Target, polyketide cyclase (the sequence may be one domain of it): MAITFEHGIDLPHSPHEVFTLLDDYSKVPLWLKRCEGVAKQGTGPNKVGDKLRYAYNEAGRHGLMDGVITAYETDRHMAYRYFDKMMAVAVEFRMAPNGEGTRLTHRIEITPHSFMAKLMTPMFRMKLPRQTVQTMENVRALLARSSVVALSEAERQH
Starting design, a 64-residue minibinder: MSQLKQFRRAIKLYKKAKVPLGGLIPEAEDVLENGSDDEETDEKIAELLDELMEEFFKEADEND

The predicted pose of the binder on its target:
């Protein structure tokens, strides 16, 4: 049985700025709690079918998930599917223009398939909304920090 | 459904299923008896969920 949650926020940053942050895998640990890193296998521009490795720390336990890019539309849409022995996790971001800003929508779907993962379903259902909302607020905060730095740099040049 | 109601359902399920939770059931029951639908109780539940998830992942690794 899949557990899903979707959350949307309005950001005063362009879809390109939002997409660029989310597409920078070196920055994922800055906005995704428990993430230790994301690495692409191979080089070149990101595209559907590119393979990823997701490293995480859950309550002191290090783990790895294999991943794949399932959608990639510059400045509009990115999605991934991560999986291991216990579960599959689908991750999606959509960016819609909203004036000069962006409506960012984030969706998570957890599909448990091992016995232990299925037993954890009630807890996944309880934790996912809070984690998803926090992730989106972390993204908002990280974008706001970048804007403050850019403004300070512009002021110094004049 | 409130966090407290969802937590009560989960704990009832785990007690019925006799899931080994590292002694966390008494602590969970204390929150269920003394808690209400407020932010303080929600935070206590969040902390217990983290501890319960840790126990489940530990069990999953041992059964791997």
């Amino acid at each position: 049985m899949a557990i899903t949650f979707e959350h949307g926020i309005d950001l005063p940053h362009s879809p390109h700025e939002v997409f660029t942050l989310l597409d920078d895998y070196s920055k994922v640990p800055l906005w995704l709690k428990r993430c230790e890193g994301v690495a692409k296998q191979g080089t070149g521009p990101n595209k559907v079918g590119d393979k990823l490795r997701y490293a995480y720390n859950e309550a002191g336990r290090h783990g790895l998930m294999d991943g794949v890019i399932t959608a990639y539309e510059t400045d509009r849409h990115m999605a991934y599917r991560y999986f291991d022995k216990m579960m599959a996790v689908a991750v999606e971001f959509r960016m819609a223009p909203n004036g000069e800003g962006t409506r960012l929508t984030h969706r998570i779907e957890i599909t448990p398939h091992s016995f232990m993962a299925k037993l954890m379903t009630p807890m996944f259902r309880m934790k996912l909304p809070r984690q998803t909302v926090q992730t989106m607020e972390n993204v908002r905060a990280l974008l706001a920090r970048s804007s403050v730095v850019a403004l300070s740099e512009a002021e110094r040049q004049h | 459904m409130s966090q407290l109601k969802q937590f009560r359902r989960a704990i009832k399920l785990y007690k019925k299923a006799k899931v080994p939770l590292g002694g966390l059931i008494p602590e969970a029951e204390d929150v269920l008896e003394n808690g209400s639908d407020d932010e303080e109780t929600d935070e206590k539940i969040a902390e217990l969920l983290d501890e319960l998830m840790e126990e489940f992942f530990k069990e999953a690794d041992e059964n791997d």

Structures and outcomes alike are computed: each effect is read from a structure prediction model's view of the interface, and none has been confirmed by experiment.

### Trial 1: Q6F

The starting design was the first working design. Its Q6, on helix 1, lay against the target's M126, and the edit replaced this polar side chain with an aromatic one. Q6F was predicted to diminish binding severely. The model no longer placed the binder dependably, so there were no new contacts to read. An aromatic ring can sit well against methionine, so polarity does not explain the loss; the ring's greater bulk may. Q6 stayed.

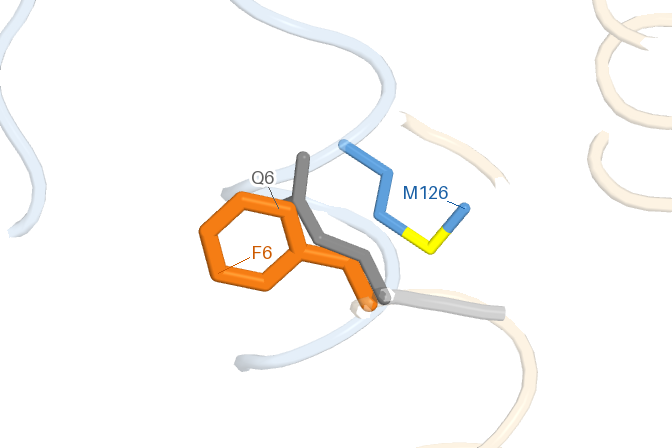
Close-up of Q6F beside the target's M126, with the old side chain in gray, the new one in orange and the target residue in blue. Here and below, any dashes link polar atoms that lie close in one sampled model; the text counts only contacts that most of the models share.

### Trial 2: F7R

F7, next along helix 1, also rested on the target's M126. The edit exchanged its aromatic ring for a long, positively charged side chain. F7R was predicted to destabilize the complex by a wide margin, again without a trustworthy placement of the binder. A likely reason is that a charged group is a poor substitute for a ring against greasy methionine. The working design kept F7.

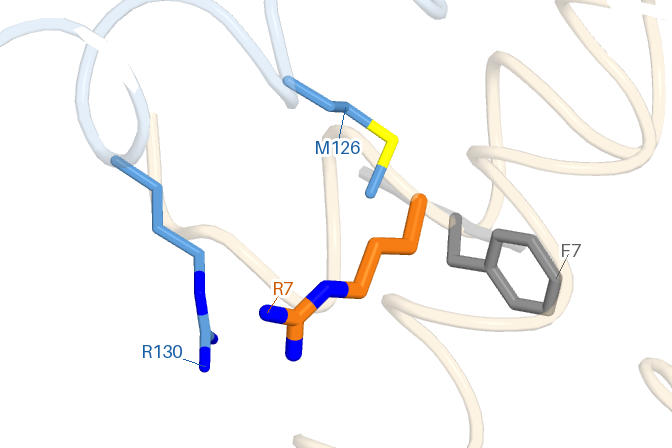
Close-up of F7R, with the variant laid onto the earlier design's pose, near the target's M126 and R130.

### Trial 3: Q3L

Q3, near the start of helix 1, made only slight contact with the target's M126. The edit put a greasy leucine in place of the polar glutamine. Q3L was predicted to boost binding, and it became part of the working design. L3 now rested firmly on M126, which probably favored leucine because both side chains are nonpolar. Elsewhere, the binder's Y14 reached the target's P122 and its E39 formed a salt bridge with R130, while its D50 came close to E58, a residue of like charge.

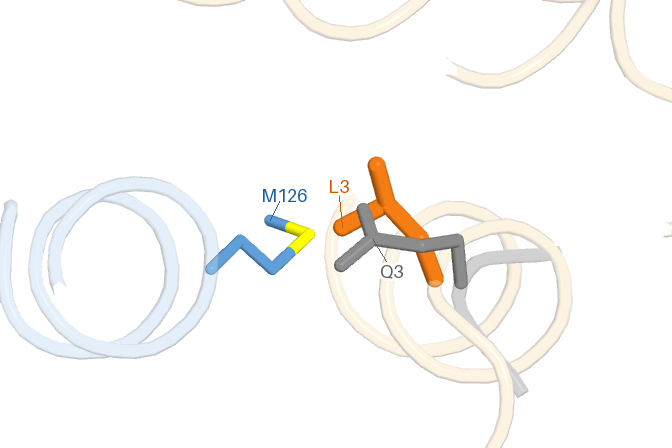
Close-up of Q3L beside the target's M126.

### Trial 4: L3V + Q6F + L13F

All three edits were on helix 1. In the working design, L3 and Q6 both lay against the target's M126, and L13 grazed P122. Together, the edits were predicted to diminish binding drastically, and the model gave no reliable placement for any of the new side chains. Q6F had been just as harmful alone, so it may account for much of the loss, but the shares of L3V and L13F cannot be separated. None of the three was kept.

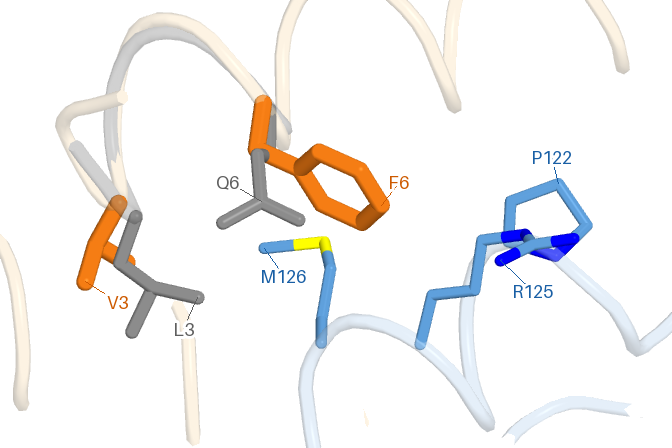
Close-up of Q6F and L3V near the target's P122, R125 and M126.

### Trial 5: L49I

L49, on helix 3, touched the target's M123, M126 and K127. The edit swapped one greasy side chain for another of the same size but different branching. L49I was predicted to leave binding essentially unchanged, and the working design kept leucine. I49 met the same three target residues, which fits the close chemical likeness of the two side chains.

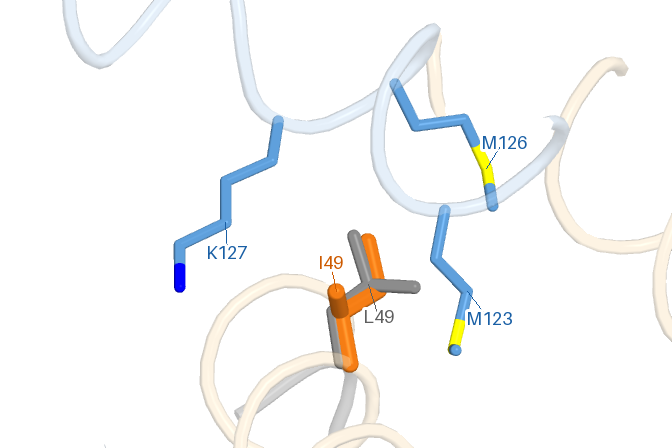
Close-up of L49I among the target's M123, M126 and K127.

### Trial 6: M53W

M53, on helix 3, sat among the target's M120, M123, F124 and K127. The edit replaced it with the much larger tryptophan. M53W was predicted to diminish binding, and methionine stayed. W53 kept all four contacts and added E58, including a hydrogen bond to it. However, the binder's Y14 lost P122 and its F57 lost M86, although A10 gained P122. The larger side chain may have disturbed its neighbors, at a cost its own new contacts did not repay.

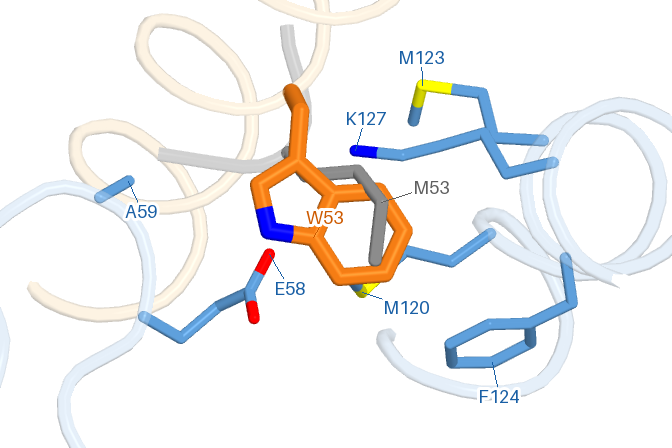
Close-up of M53W near the target's E58, A59, M120, M123, F124 and K127.

### Trial 7: D42Q + L49Q + K58D

These edits were spread along helix 3. D42 lightly touched the target's R130, L49 rested on M123, M126 and K127, and K58 had no lasting contact with the target. The combination was predicted to destabilize the complex strongly, and all three edits were dropped. Q49 lost M126, while Q42 and D58 changed little at their own positions. Elsewhere, the binder's E39 lost its salt bridge with R130, Y14 lost P122 and F56 lost M123; F7 gained M123 and A10 gained P122. A polar side chain at 49 probably suited the methionines poorly, but the trial does not isolate that edit.

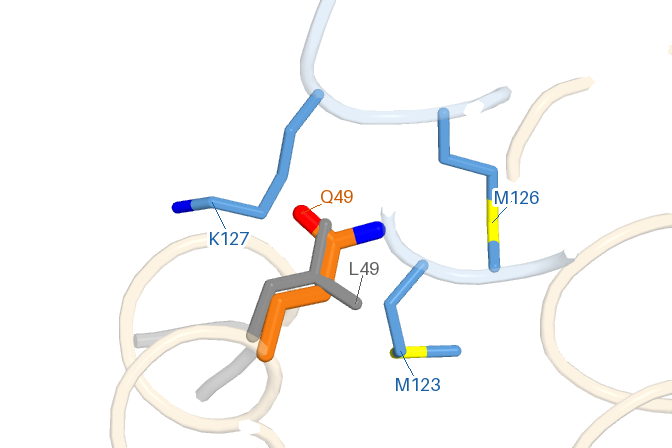
Close-up of L49Q near the target's M123, M126 and K127.

### Trial 8: A46F

A46, on helix 3, made only faint contact with the target's R130. The edit turned this small residue into a large aromatic one. A46F was predicted to stabilize the complex, and it joined Q3L in the working design. F46 now lay against K127 and R130, plausibly because a broad ring can cover the long side chains of lysine and arginine. The salt bridge to R130 passed from the binder's E39 to its E43, while Y14 lost P122 and L52 lost M123.

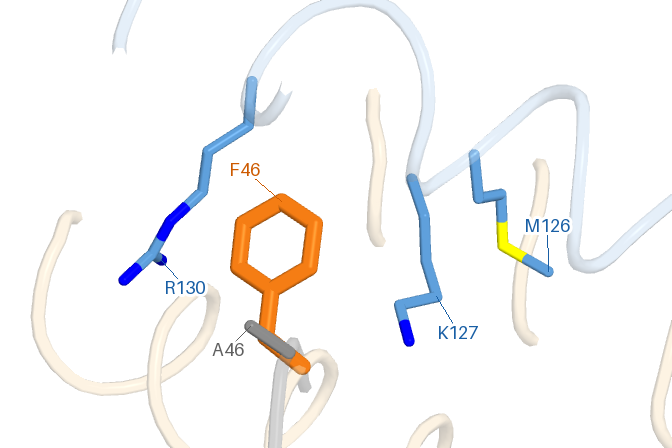
Close-up of A46F near the target's M126, K127 and R130.

### Trial 9: E59I

E59, toward the end of helix 3, rested on the target's M116. The edit replaced its charged side chain with a greasy one. E59I was predicted to diminish binding drastically, with the binder no longer placed with any confidence. The contacts do not explain this, since isoleucine might have been expected to suit methionine. The working design retained E59.

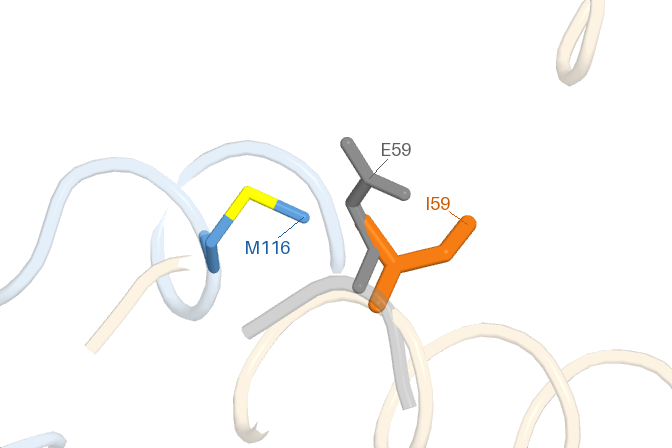
Close-up of E59I beside the target's M116.

### Trial 10: F57E

F57, on helix 3, touched the target's E58, R61, M86 and M120. The edit put a negative charge where the aromatic ring had been. F57E was predicted to destabilize the complex, and phenylalanine was kept. E57 had only light contact with E58 and R61 and none with the two methionines. Losing the ring's greasy contacts is the likely reason, and a negative charge near E58 would not have helped.

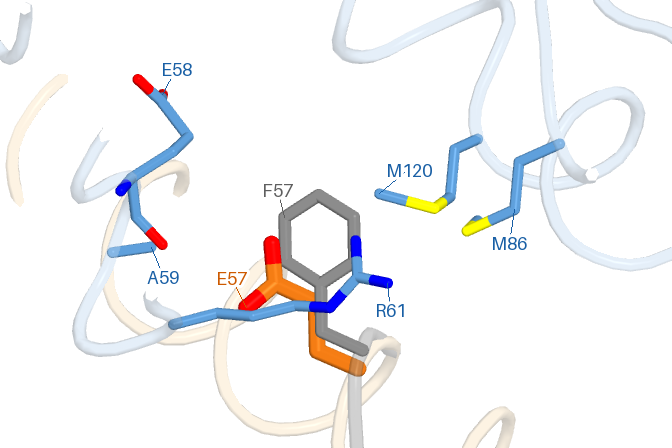
Close-up of F57E near the target's E58, A59, R61, M86 and M120.

### Trial 11: D64E

D64, in the loop at the binder's end, formed a salt bridge with the target's K85. The edit kept the negative charge but lengthened the side chain. D64E was predicted to have no real effect on binding, so D64 stayed. E64 held no lasting contact with the target, and the binder's F46 lost K127. The salt bridge to K85 therefore seems to have contributed little.

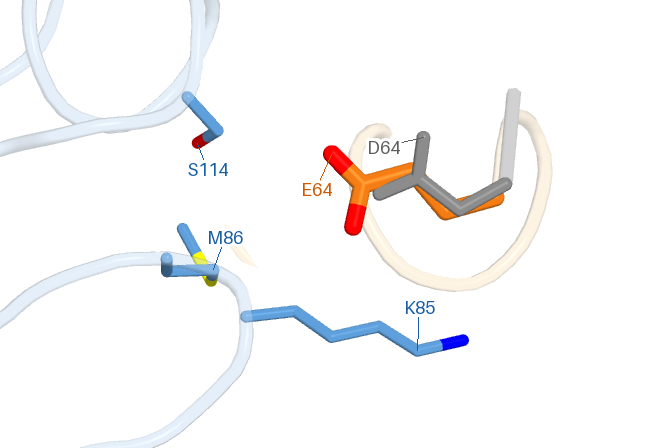
Close-up of D64E near the target's K85, M86 and S114.

### Trial 12: F56M

F56, on helix 3, lay against the target's M116, L119, M120 and M123. The edit exchanged its ring for a flexible, greasy side chain. F56M was predicted to leave the stability of the complex about where it was, and F56 remained. M56 touched the same four residues, so this greasy patch appears to accept either side chain.

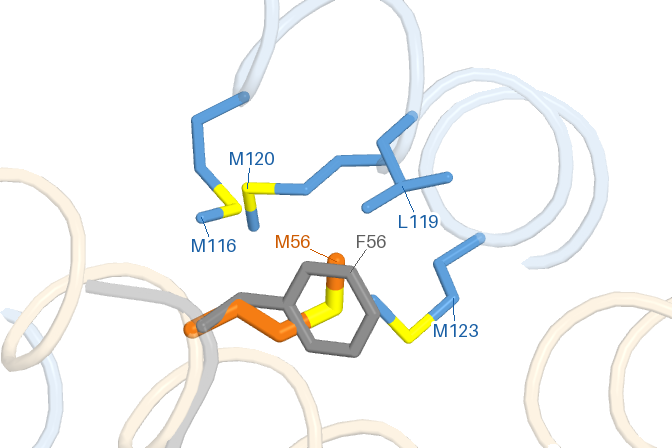
Close-up of F56M among the target's M116, L119, M120 and M123.

### Trial 13: L49I

This edit was tried again, now with F46 in the working design. L49 still touched the target's M123, M126 and K127. L49I was once more predicted to make no meaningful difference, and leucine stayed. I49 kept all three contacts. Elsewhere, the binder's A10 gained P122, V19 gained L119 and L52 gained M123, but these additions brought no clear predicted benefit.

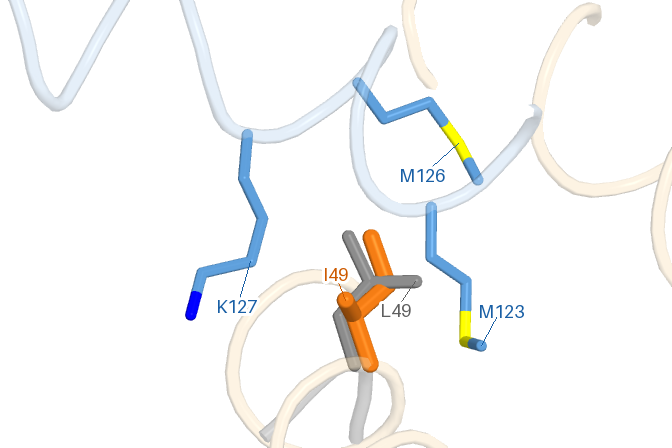
Close-up of L49I near the target's M123, M126 and K127, with A46F already in the design.

### Trial 14: F7Y + L49Y + E59D

F7, on helix 1, rested on the target's M126. On helix 3, L49 touched M123, M126 and K127, and E59 lay against M116. The three edits together were predicted to diminish binding severely, and the model found no dependable placement for the new side chains. Tyrosine adds a polar group at both 7 and 49, and aspartate shortens the side chain at 59; which change did the harm cannot be told. The working design was unchanged.

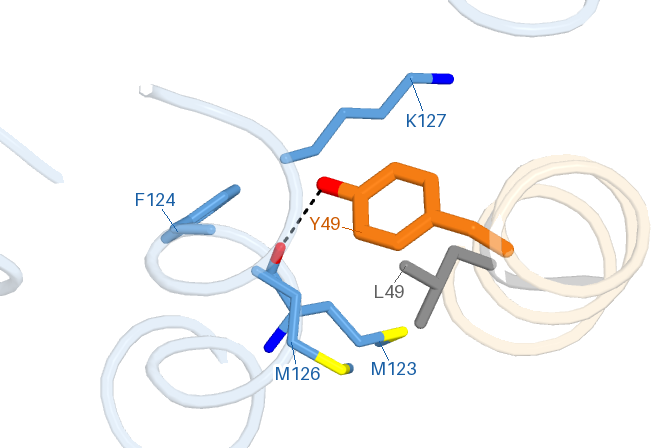
Close-up of L49Y near the target's M123, F124, M126 and K127.

### Trial 15: A10R

A10, on helix 1, lightly touched the target's P122 and M126. The edit replaced this very small side chain with a long, charged one. A10R was predicted to destabilize the complex strongly, and alanine was kept. R10 made fuller contact with both residues, but the binder's Y14 lost M123. A large charged group was probably ill-suited to a place that had held a small, nonpolar one.

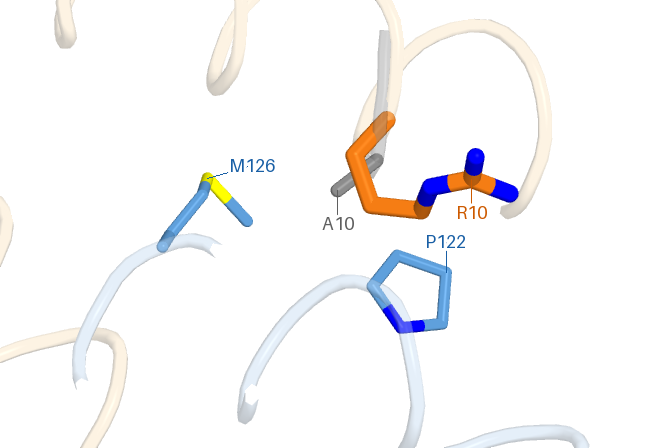
Close-up of A10R near the target's P122 and M126.

### Trial 16: Y14W

Y14, on helix 1, touched the target's L119 and M123, and its side chain formed a hydrogen bond to the backbone of L119. The edit exchanged one aromatic residue for a larger one. Y14W was predicted to bring no appreciable change in binding, and tyrosine stayed. W14 kept the hydrogen bond and M123 and traded its other contact with L119 for P122. The binder's A10 also gained P122, while D64 lost its salt bridge with K85. Both side chains are aromatic and can form hydrogen bonds, which may be why they were interchangeable.

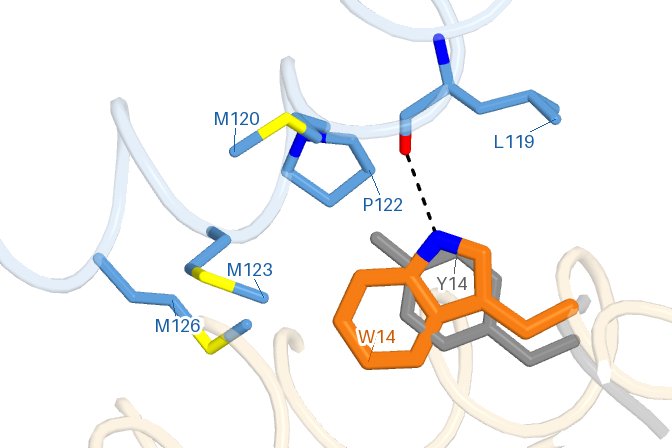
Close-up of Y14W near the target's L119, M120, P122, M123 and M126.

### Trial 17: D30Y + L49I + F56M

D30, on helix 2, had no lasting contact with the target. On helix 3, L49 met the target's M123, M126 and K127, and F56 met M116, L119, M120 and M123. The combination was predicted to boost binding, and all three edits entered the working design. Y30 still had no lasting contact. I49 kept its three, and M56 kept all but M123, which the binder's L52 now touched; A10 gained P122. L49I and F56M had each been neutral alone, so the gain may come from D30Y or from the combination. The contacts do not settle which.

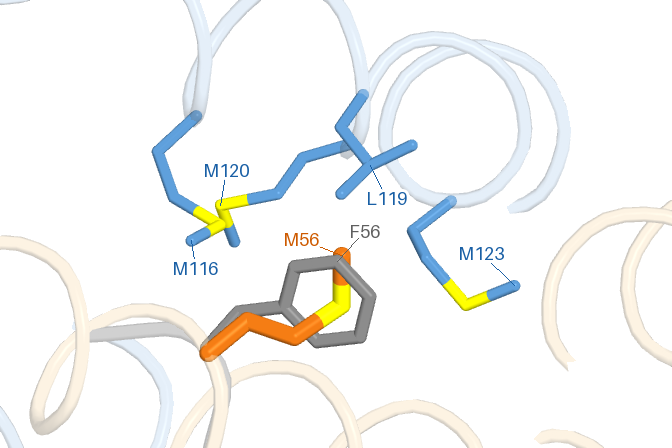
Close-up of F56M near the target's M116, L119, M120 and M123.

### The final design

The best design overall was the one from trial 17, carrying Q3L, D30Y, A46F, L49I and F56M. It was predicted to bind far better than the starting design.

Final design: MSLLKQFRRAIKLYKKAKVPLGGLIPEAEYVLENGSDDEETDEKIFELIDELMEEMFKEADEND

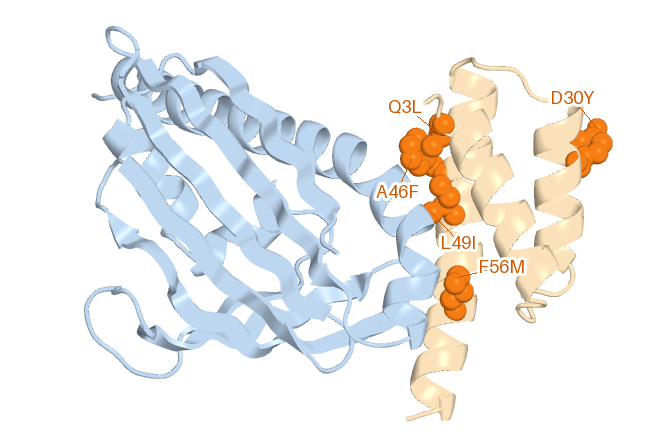
The whole final complex, with the target in pale blue, the binder in pale orange and the side chains that differ from the start shown as orange spheres.

### What this target wants from a binder

The predictions favor a largely greasy binder face against the target's methionine-rich helix, from M116 to R130. On helix 1, leucine suited position 3 and phenylalanine position 7, where arginine was strongly disfavored. Position 14 accepted tyrosine or tryptophan, both able to hydrogen-bond to the backbone of L119. Glutamine at 6 and alanine at 10 were best left alone: phenylalanine at 6 and arginine at 10 were each predicted to be very harmful.

On helix 3, position 49 accepted leucine or isoleucine, and position 56 phenylalanine or methionine. Glutamine and tyrosine at 49 appeared only in harmful combinations, so the case against them is suggestive. Methionine at 53 was favored over tryptophan, and phenylalanine at 57 over glutamate. An aromatic ring at 46 suited K127 and R130.

Negative charge has a place near the target's basic residues, as with the binder's E43 beside R130, though the contact between D64 and K85 seemed dispensable. Glutamate at 59 is worth keeping, even though its contacts do not show why. The main things to avoid are charge in the greasy contacts and added bulk where a smaller side chain already fits.